Engineer: The target is ubiquitinyl hydrolase 1 from Echinostoma caproni.

Target sequence: MCNGLNQYALLSLPEVLCVHLKRFRSHYTDTSKITAAVAFPLHDLDLRPYLHEDCTDEVTTYDLISVICHHGGYGGGHYITYALNWRSQKWYEFDDDLVTERDPEQIAQLTSEAYILFYR

Starting minibinder: QREEEYLRLAEAAFDTVDEADLEDGFDEEESEEEKRRKKRSILRALRANGIYGPVMILSFDPEGRLVGARRIRQ

The two are predicted to dock like this:
Amino acid sequence: MCNGLNQYALLSLPEVLCVHLKRFRSHYTDTSKITAAVAFPLHDLDLRPYLHEDCTDEVTTYDLISVICHHGGYGGGHYITYALNWRSQKWYEFDDDLVTERDPEQIAQLTSEAYILFYR
Amino acid sequence: QREEEYLRLAEAAFDTVDEADLEDGFDEEESEEEKRRKKRSILRALRANGIYGPVMILSFDPEGRLVGARRIRQ
């Protein structure tokens, strides 16, 4: 039967979902960052595969509202935040005090830098 | 039997995290400064979207497997 004790299965879906990509490995004194490309959808991320069989939620898809990117190595580097302004529907890059508008295609290309994503 | 698995998974999905401990479940070996920078970035992303309520964090390993699920409040 199911081996679910060492497996995560969701009973309900949240209004806001944070997707954390585990890019940092630590093994004793050796730490590293994983930069493998991860294609993340801007629209229609479907959580159905992760739901427990008893979950009754019918709407299981989410749209991207923010991406946090990390540039550089472990223990240092630089965080840049990308967020969709819900009123204007435009994407903005927040690099410390510098705010720059970005095209959705530029957001979709952050496949090696995306570290934390928010969906709604 | 299924009910026990069900309850354990439900508890994992509904765990709450104090805002001060937001970095837990990401990387525990980061310096305090790195944790603060990460928390600042996360809060900026949430504020930019007007999100002040609870958030569920799903952690995926490099193979795309779900390896963690946590709920946080702000």

Analyst: Every structure and binding outcome here is a computational prediction, not an assay measurement.

Engineer: Does the binder bind better with Arg44 to Thr, Leu58 to Met and Ala69 to Met?

Analyst: Yes, much better by prediction, so this mutant becomes the working design. In the second helix, Thr44 gives up arginine's contacts with target Thr81, Phe94 and Asp96. On the first strand, Met58 keeps its backbone hydrogen bonds and trades target Leu10 for Tyr50. On the second, Met69 reaches target Leu10 as well as Tyr8. That may fill out a hydrophobic patch, but no change can be credited alone.

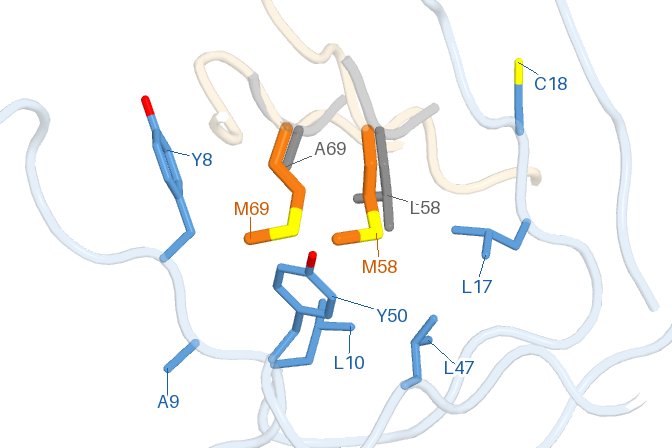
Leu58 to Met and Ala69 to Met near target Tyr8, Leu10, Leu17 and Tyr50, with old side chains gray, new ones orange and target residues blue. The close-ups each come from a single predicted structure, whose polar contacts are dashed; the text follows the consensus of the predictions, so the two can differ.

Engineer: Tighter or looser after Glu23 to Lys, Ser41 to Ala and Met56 to Val?

Analyst: Looser, as modelled. Position 23, in the first helix, has no lasting contact either way, and Ala41, in the second, keeps serine's contacts. Val56 preserves the strand pairing but swaps target Leu10 for Leu17. The binder also moves, and its Arg37 and Lys38 leave target Tyr79 and Ile116, respectively.

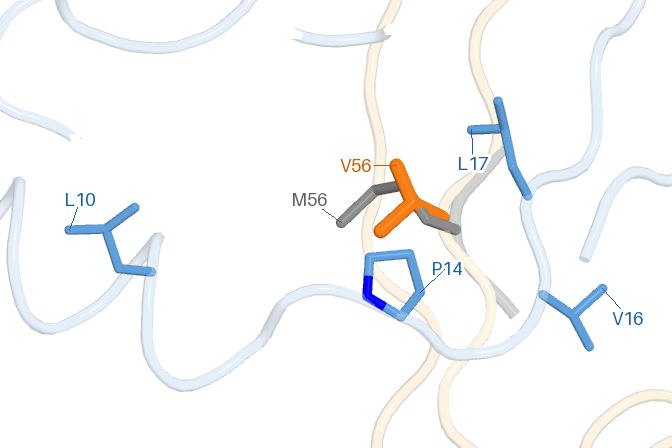
Met56 to Val beside target Leu10, Pro14, Val16 and Leu17.

Engineer: Does Ile57 to Tyr with Leu66 to Met gain or lose affinity against the working design?

Analyst: It loses a great deal of predicted affinity, and no reliable placement emerges. Strand residue Ile57 originally rests on target Cys18, and loop residue Leu66 against target Tyr8 and Tyr50. A bulky ring might crowd the paired strands, though that is only an inference.

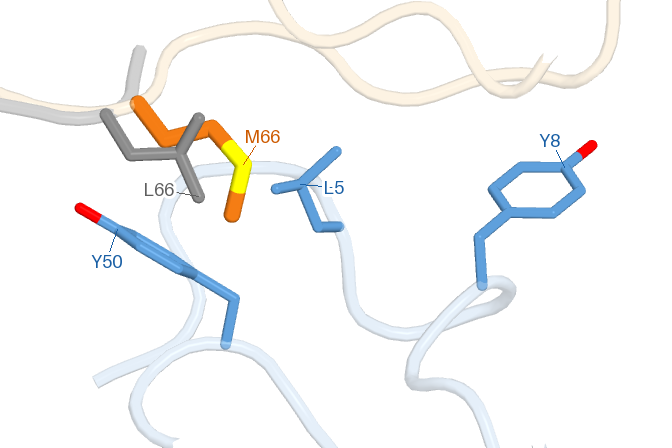
Leu66 to Met near target Leu5, Tyr8 and Tyr50.

Engineer: If we make Glu28 to Tyr and Ala45 to Ile, do we lose affinity?

Analyst: Yes, predicted affinity falls sharply. Loop residue 28 goes from grazing the target to lying against its Ser26. In the second helix, Ile45 adds target Ile68 to alanine's contact with Phe118, but the binder's Ile42 loses Ile68 and Ile116. The larger side chain may prop the helix away.

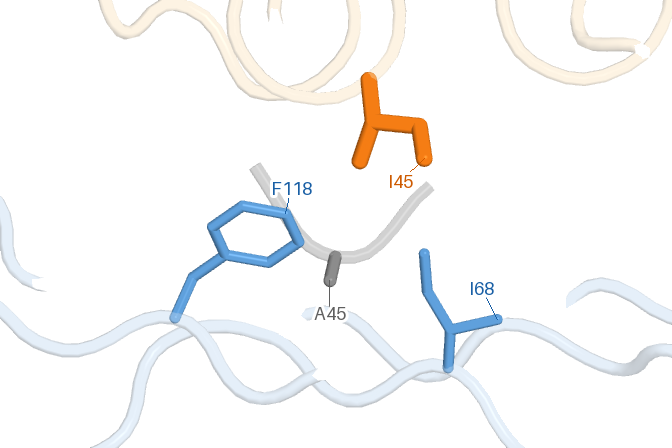
Ala45 to Ile by target Ile68 and Phe118, with the old binder laid onto the new pose.

Engineer: Is binding diminished with Glu23 to Leu and Glu28 to Ala?

Analyst: Yes, it is predicted to be diminished. Leu23 stays clear of the target, and Ala28 drops glutamate's faint contacts with target Lys22, Phe24 and Tyr115. The binder's Lys38 also loses target Ile116. Such small differences don't really explain the result.

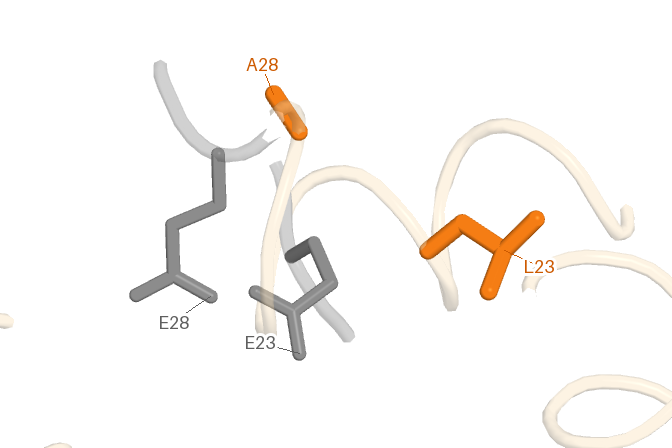
Glu28 to Ala and Glu23 to Leu, with the old binder laid onto the new pose and no target residue close enough to draw.

Engineer: What is the impact of Glu23 to Tyr and Asp61 to Tyr?

Analyst: Computed binding strength decreases. Tyr23 finds no partner. In the loop after the first strand, Tyr61 leans on target Lys22, which aspartate only brushes, while the binder's Arg37 loses target Tyr79. Removing negative charge near that lysine may cost more than the ring returns.

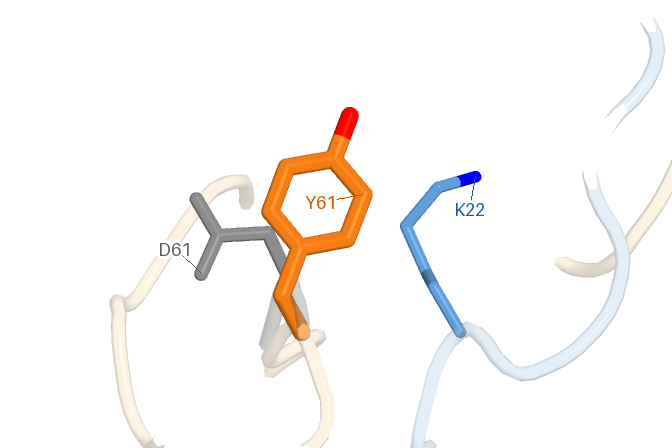
Asp61 to Tyr beside target Lys22.

Engineer: Does it bind better with Arg37 to Val and Ser41 to Ile, both in the second helix?

Analyst: No, far worse in the prediction. Val37 still meets target Tyr79 but lacks arginine's hydrogen bond to the Gly77 backbone. Ile41 spreads over target Ile68, Tyr79 and Ile116, yet loses the backbone hydrogen bond to Thr81. The binder settles differently, suggesting that extra hydrophobic contact is no substitute for a well-seated helix.

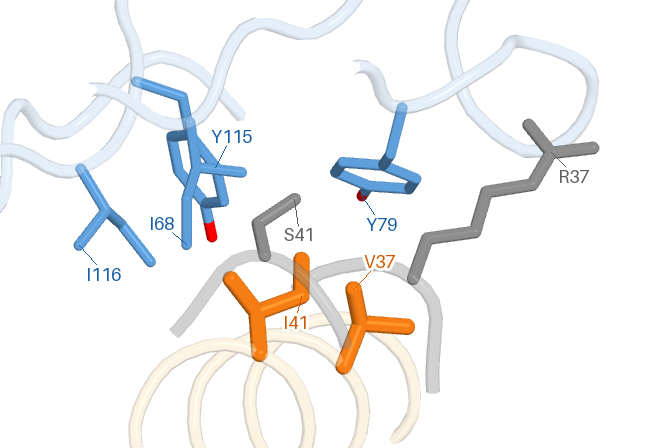
Ser41 to Ile and Arg37 to Val near target Ile68, Tyr79, Tyr115 and Ile116, with the old binder laid onto the new pose.

Engineer: Tighter or looser after Arg2 to Lys, Glu28 to Pro and Lys38 to Ser?

Analyst: Much looser, by prediction. Position 2, in the first helix, stays out of contact, and Pro28 meets target Tyr74. In the second helix, Lys38 spans target Tyr79, Tyr115 and Ile116, whereas serine reaches only Tyr79, and the binder repositions. Lysine's long hydrocarbon stem probably suits that surface, although proline may also disturb its loop.

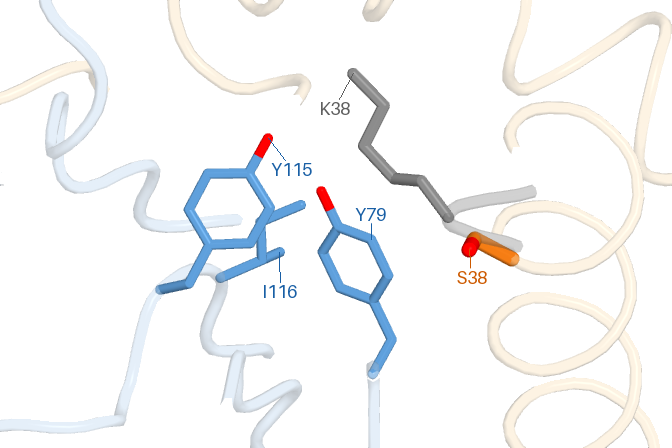
Lys38 to Ser beside target Tyr79, Tyr115 and Ile116.

Engineer: Does Ser41 to Trp with Asn49 to Tyr gain or lose affinity?

Analyst: It loses heavily in the modelling, which finds no dependable arrangement for the complex. Ser41 sits against target Ile68 and Thr81, while Asn49, late in the same helix, skims target Ile65, Ser66 and Leu84. There may be no room for large rings along this face.

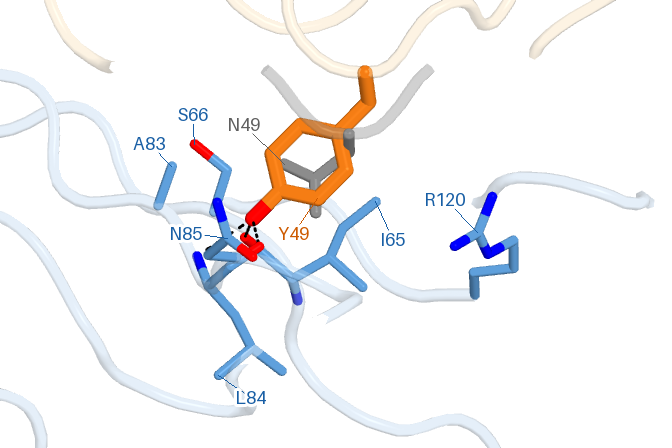
Asn49 to Tyr near target Ile65, Ser66, Ala83, Leu84 and Arg120.

Engineer: If we make Glu34 to Asp and Met58 to Leu, do we lose affinity?

Analyst: No, we gain a lot of predicted affinity, and this becomes the working design. Asp34, in the second helix, gives up a hydrogen bond to target Tyr79. Leu58, the starting residue, keeps the strand pairing and target Leu17 but drops Tyr50. Those losses don't explain the gain, but a new orientation may. The first helix now engages, with Val17 against target His20 and Ile116, and the Ala20 backbone hydrogen-bonded to target Lys22.

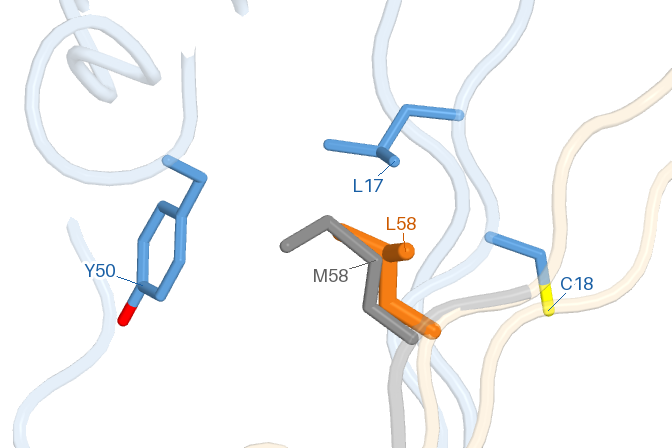
Met58 to Leu beside target Leu17, Cys18 and Tyr50.

Engineer: Is binding diminished with Tyr52 to Pro and Met56 to Val?

Analyst: Yes, diminished, as computed. In the loop before the first strand, Pro52 just brushes target Arg120, where tyrosine has no lasting contact. Val56 keeps the strand pairing and target Pro14 and adds Leu10, but the binder's Ile51 loses target Phe118. Proline may reshape the loop, though Val56 also appears in an earlier mutant predicted to be weaker.

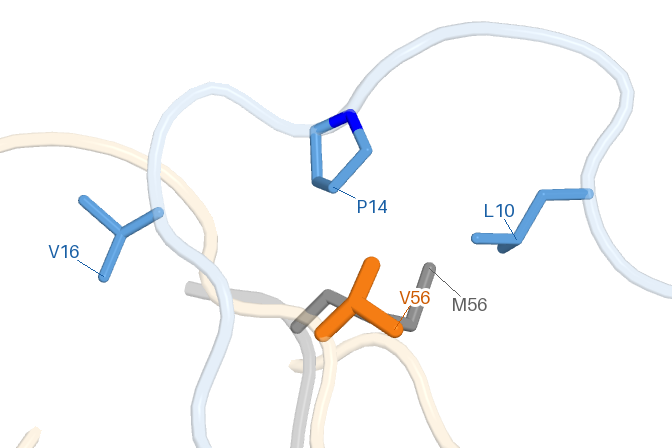
Met56 to Val near target Leu10, Pro14 and Val16.

Engineer: What do Tyr52 to Pro and Pro54 to Asp do to binding strength?

Analyst: It is expected to decrease. Pro52 now lies against target Glu15 and Val16. Unlike proline, Asp54 has a backbone NH to donate, and it pairs with those same residues. However, the binder's Phe60 loses target Tyr50 and its Leu66 loses target Tyr8, so extending one end of the strand may loosen the other.

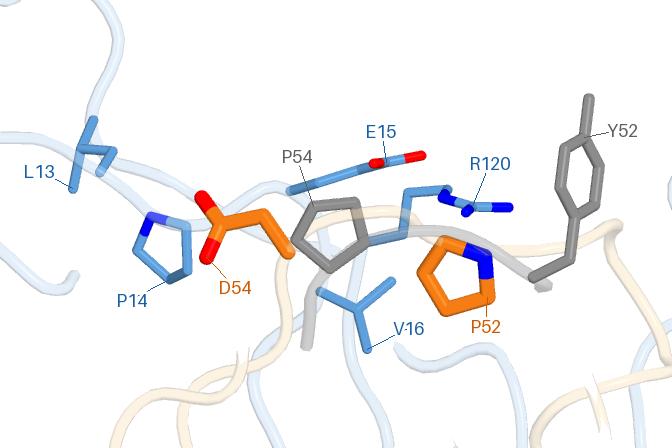
Pro54 to Asp and Tyr52 to Pro near target Pro14, Glu15, Val16 and Arg120.

Engineer: Does it bind better with Asp21 to Leu, Ser41 to Leu and Asn49 to Val?

Analyst: No, it is predicted to be far worse. In the first helix, Leu21 meets target Tyr79 but cannot make aspartate's hydrogen bonds to His20 and Tyr115. Leu41 leaves target Ile68 and Thr81 for Asp96. Val49 stays in contact but loses asparagine's hydrogen bonds to target Ser66 and the Ile65 and Leu84 backbones. These sites seem to need their polar links.

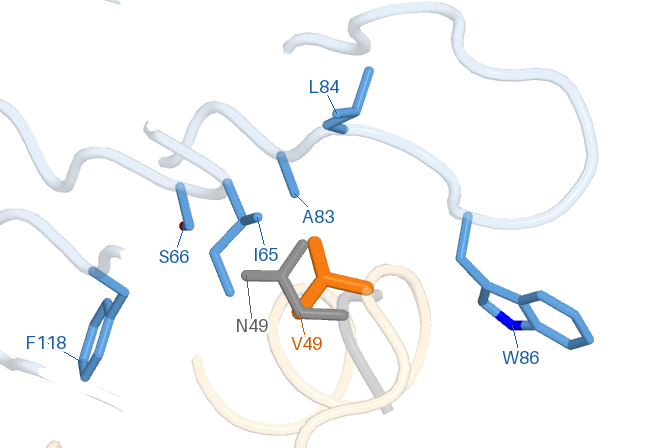
Asn49 to Val among target Ile65, Ser66, Ala83 and Leu84.

Engineer: Tighter or looser after Asp34 to Tyr and Pro54 to Leu?

Analyst: Looser, the prediction says. Where aspartate only skims target Tyr79, Tyr34 lies over Gly75 and Gly76 and hydrogen-bonds to the Gly75 backbone. Leu54, like proline, hardly reaches target Val16. The contacts don't account for the decline.

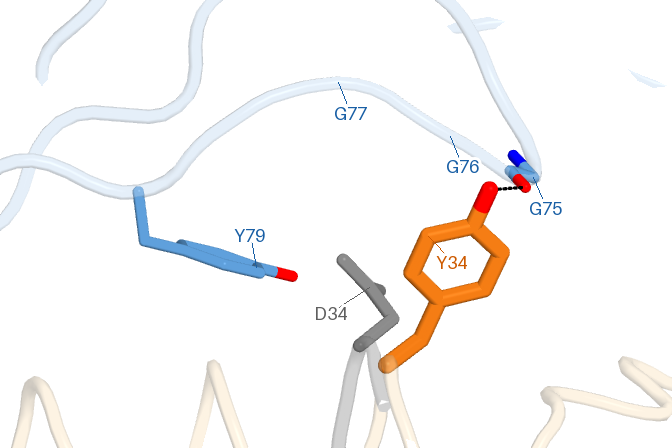
Asp34 to Tyr by target Gly75, Gly76, Gly77 and Tyr79.

Engineer: Does Glu63 to Lys with Leu66 to Ile gain or lose affinity?

Analyst: It loses predicted affinity. Both lie in the loop between the strands. Ile66 keeps target Tyr8 and Tyr50, but Lys63 breaks glutamate's salt bridge with target Arg25. The binder moves, and its Val17 and Ala20 lose their contacts. Reversing the charge is a plausible cause.

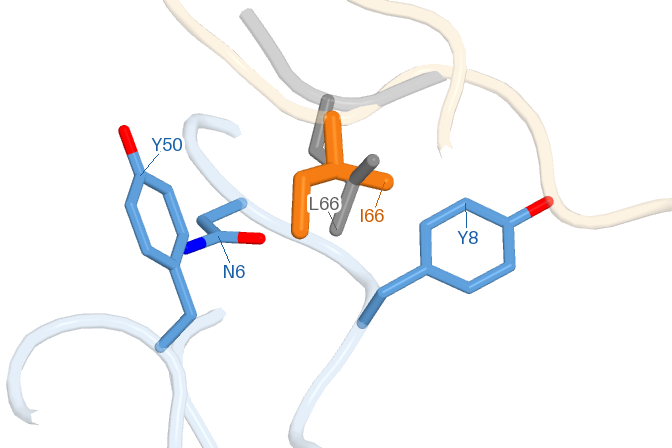
Leu66 to Ile near target Asn6, Tyr8 and Tyr50.

Engineer: If we make Leu46 to Phe and Leu66 to Val, do we lose affinity?

Analyst: Yes, modelled affinity falls steeply. Phe46, in the second helix, meets target Phe118 just as leucine does. The shorter Val66 keeps target Tyr50 but exchanges Tyr8 for Leu5. The binder's Val17 and Ala20 again disengage, so either change in shape might unsettle the fit.

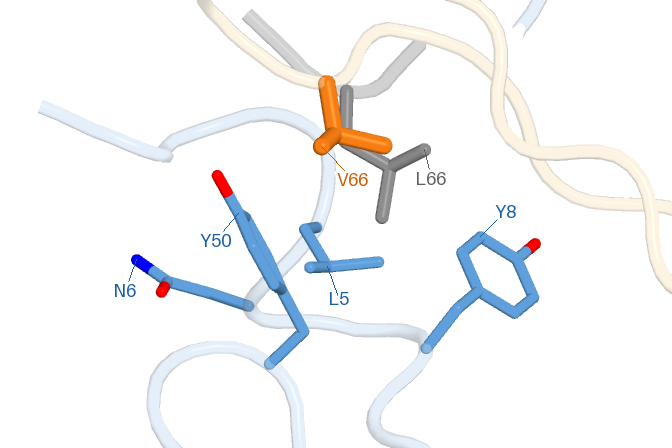
Leu66 to Val near target Leu5, Asn6, Tyr8 and Tyr50.

Engineer: Is binding diminished with Ala20 to Glu and Ser41 to Ala?

Analyst: Yes, greatly diminished by prediction. Ala41 keeps serine's contacts and adds target Tyr79. Glu20 loses the backbone hydrogen bond to target Lys22 and forms no salt bridge in its place. As the binder shifts, its Val17 and Asp21 leave target His20, suggesting that glutamate fits poorly on the first helix.

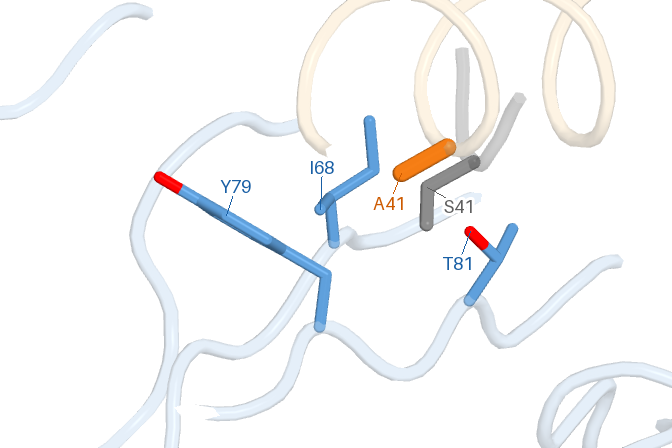
Ser41 to Ala beside target Ile68, Tyr79 and Thr81.

Engineer: What is the impact of Asp61 to Tyr and Glu63 to Trp?

Analyst: Predicted binding strength decreases sharply. Tyr61 again leans on target Lys22, and Trp63 trades the salt bridge with target Arg25 for contact with Ile34. The binder reorients, releasing its Val17 and Ala20. Acidic residues appear to suit this basic patch better than rings do.

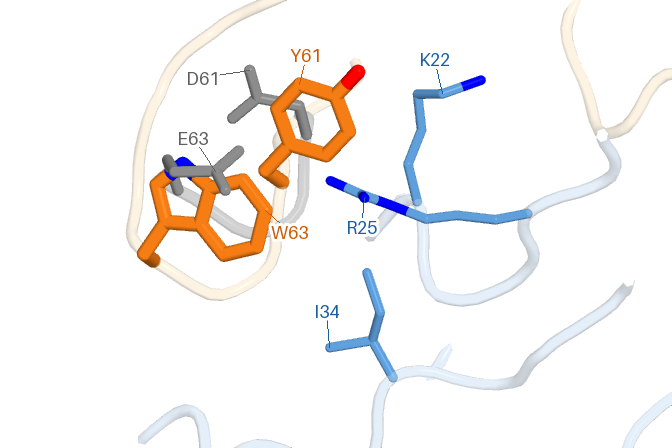
Asp61 to Tyr and Glu63 to Trp near target Lys22, Arg25 and Ile34.

Engineer: Does it bind better with Asp27 to Thr, Ser41 to Ala and Asn49 to Met?

Analyst: No, worse as computed. Loop residue 27 goes from no lasting contact to grazing target His20 and Lys22, and Ala41 again adds target Tyr79. Met49 lies against target Ile65, Ser66 and Phe118 without asparagine's hydrogen bonds, which may be the cost. The binder shifts, and its Val17 and Ala20 come away.

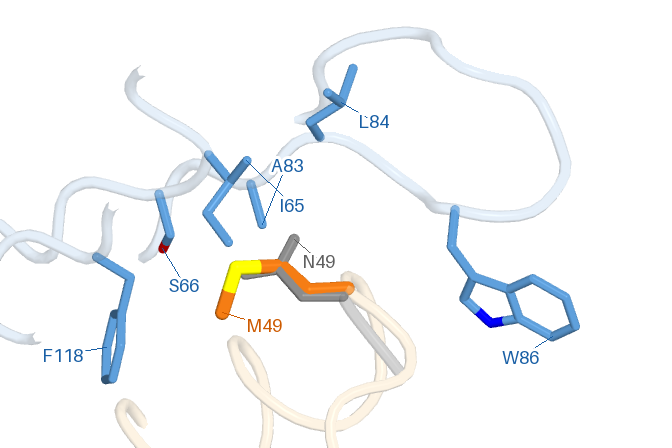
Asn49 to Met among target Ile65, Ser66, Leu84 and Phe118.

Engineer: Which design is best overall?

Analyst: The working design, which carries Glu34 to Asp, Arg44 to Thr and Ala69 to Met. It is predicted to bind far better than the start, with a confidently modelled interface.

Final sequence: QREEEYLRLAEAAFDTVDEADLEDGFDEEESEEDKRRKKRSILTALRANGIYGPVMILSFDPEGRLVGMRRIRQ

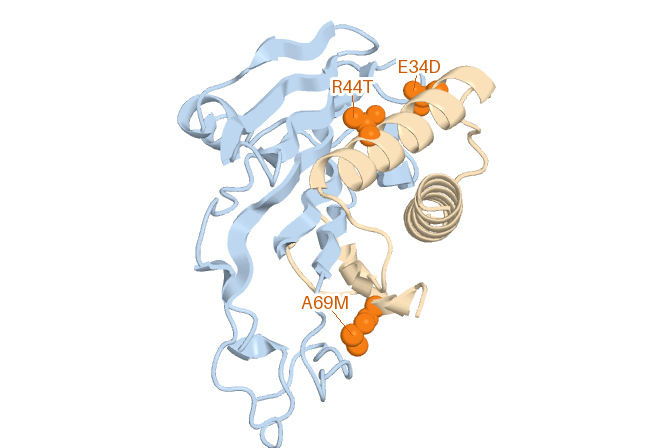
The whole final complex, with the target pale blue, the binder pale orange and side chains that differ from the start as orange spheres.

Engineer: What does this target want from a binder?

Analyst: The predictions favor a strand, binder residues 56 to 60, that pairs with the target backbone from Val16 to Lys22 and offers hydrophobic Met56, Ile57, Leu58 and Phe60. Nearby, Leu66 and Met69 cover target Tyr8, and acidic Glu63 meets target Arg25.

On the second helix, they favor small Ser41 and Ala45, with Ile42 and Leu46, over target Ile68, Ile116 and Phe118. Long Lys38 reaches the target's tyrosines, and polar Asn49 supplies hydrogen bonds. On the first helix, they favor Val17, small Ala20 and hydrogen-bonding Asp21 around target His20 and Lys22.

They disfavor bulk at binder positions 41 and 45, proline at 52, replacing Leu66, and trading polar links at 21, 49 or 63 for hydrophobic contact. Because these changes come in groups, each preference remains an inference.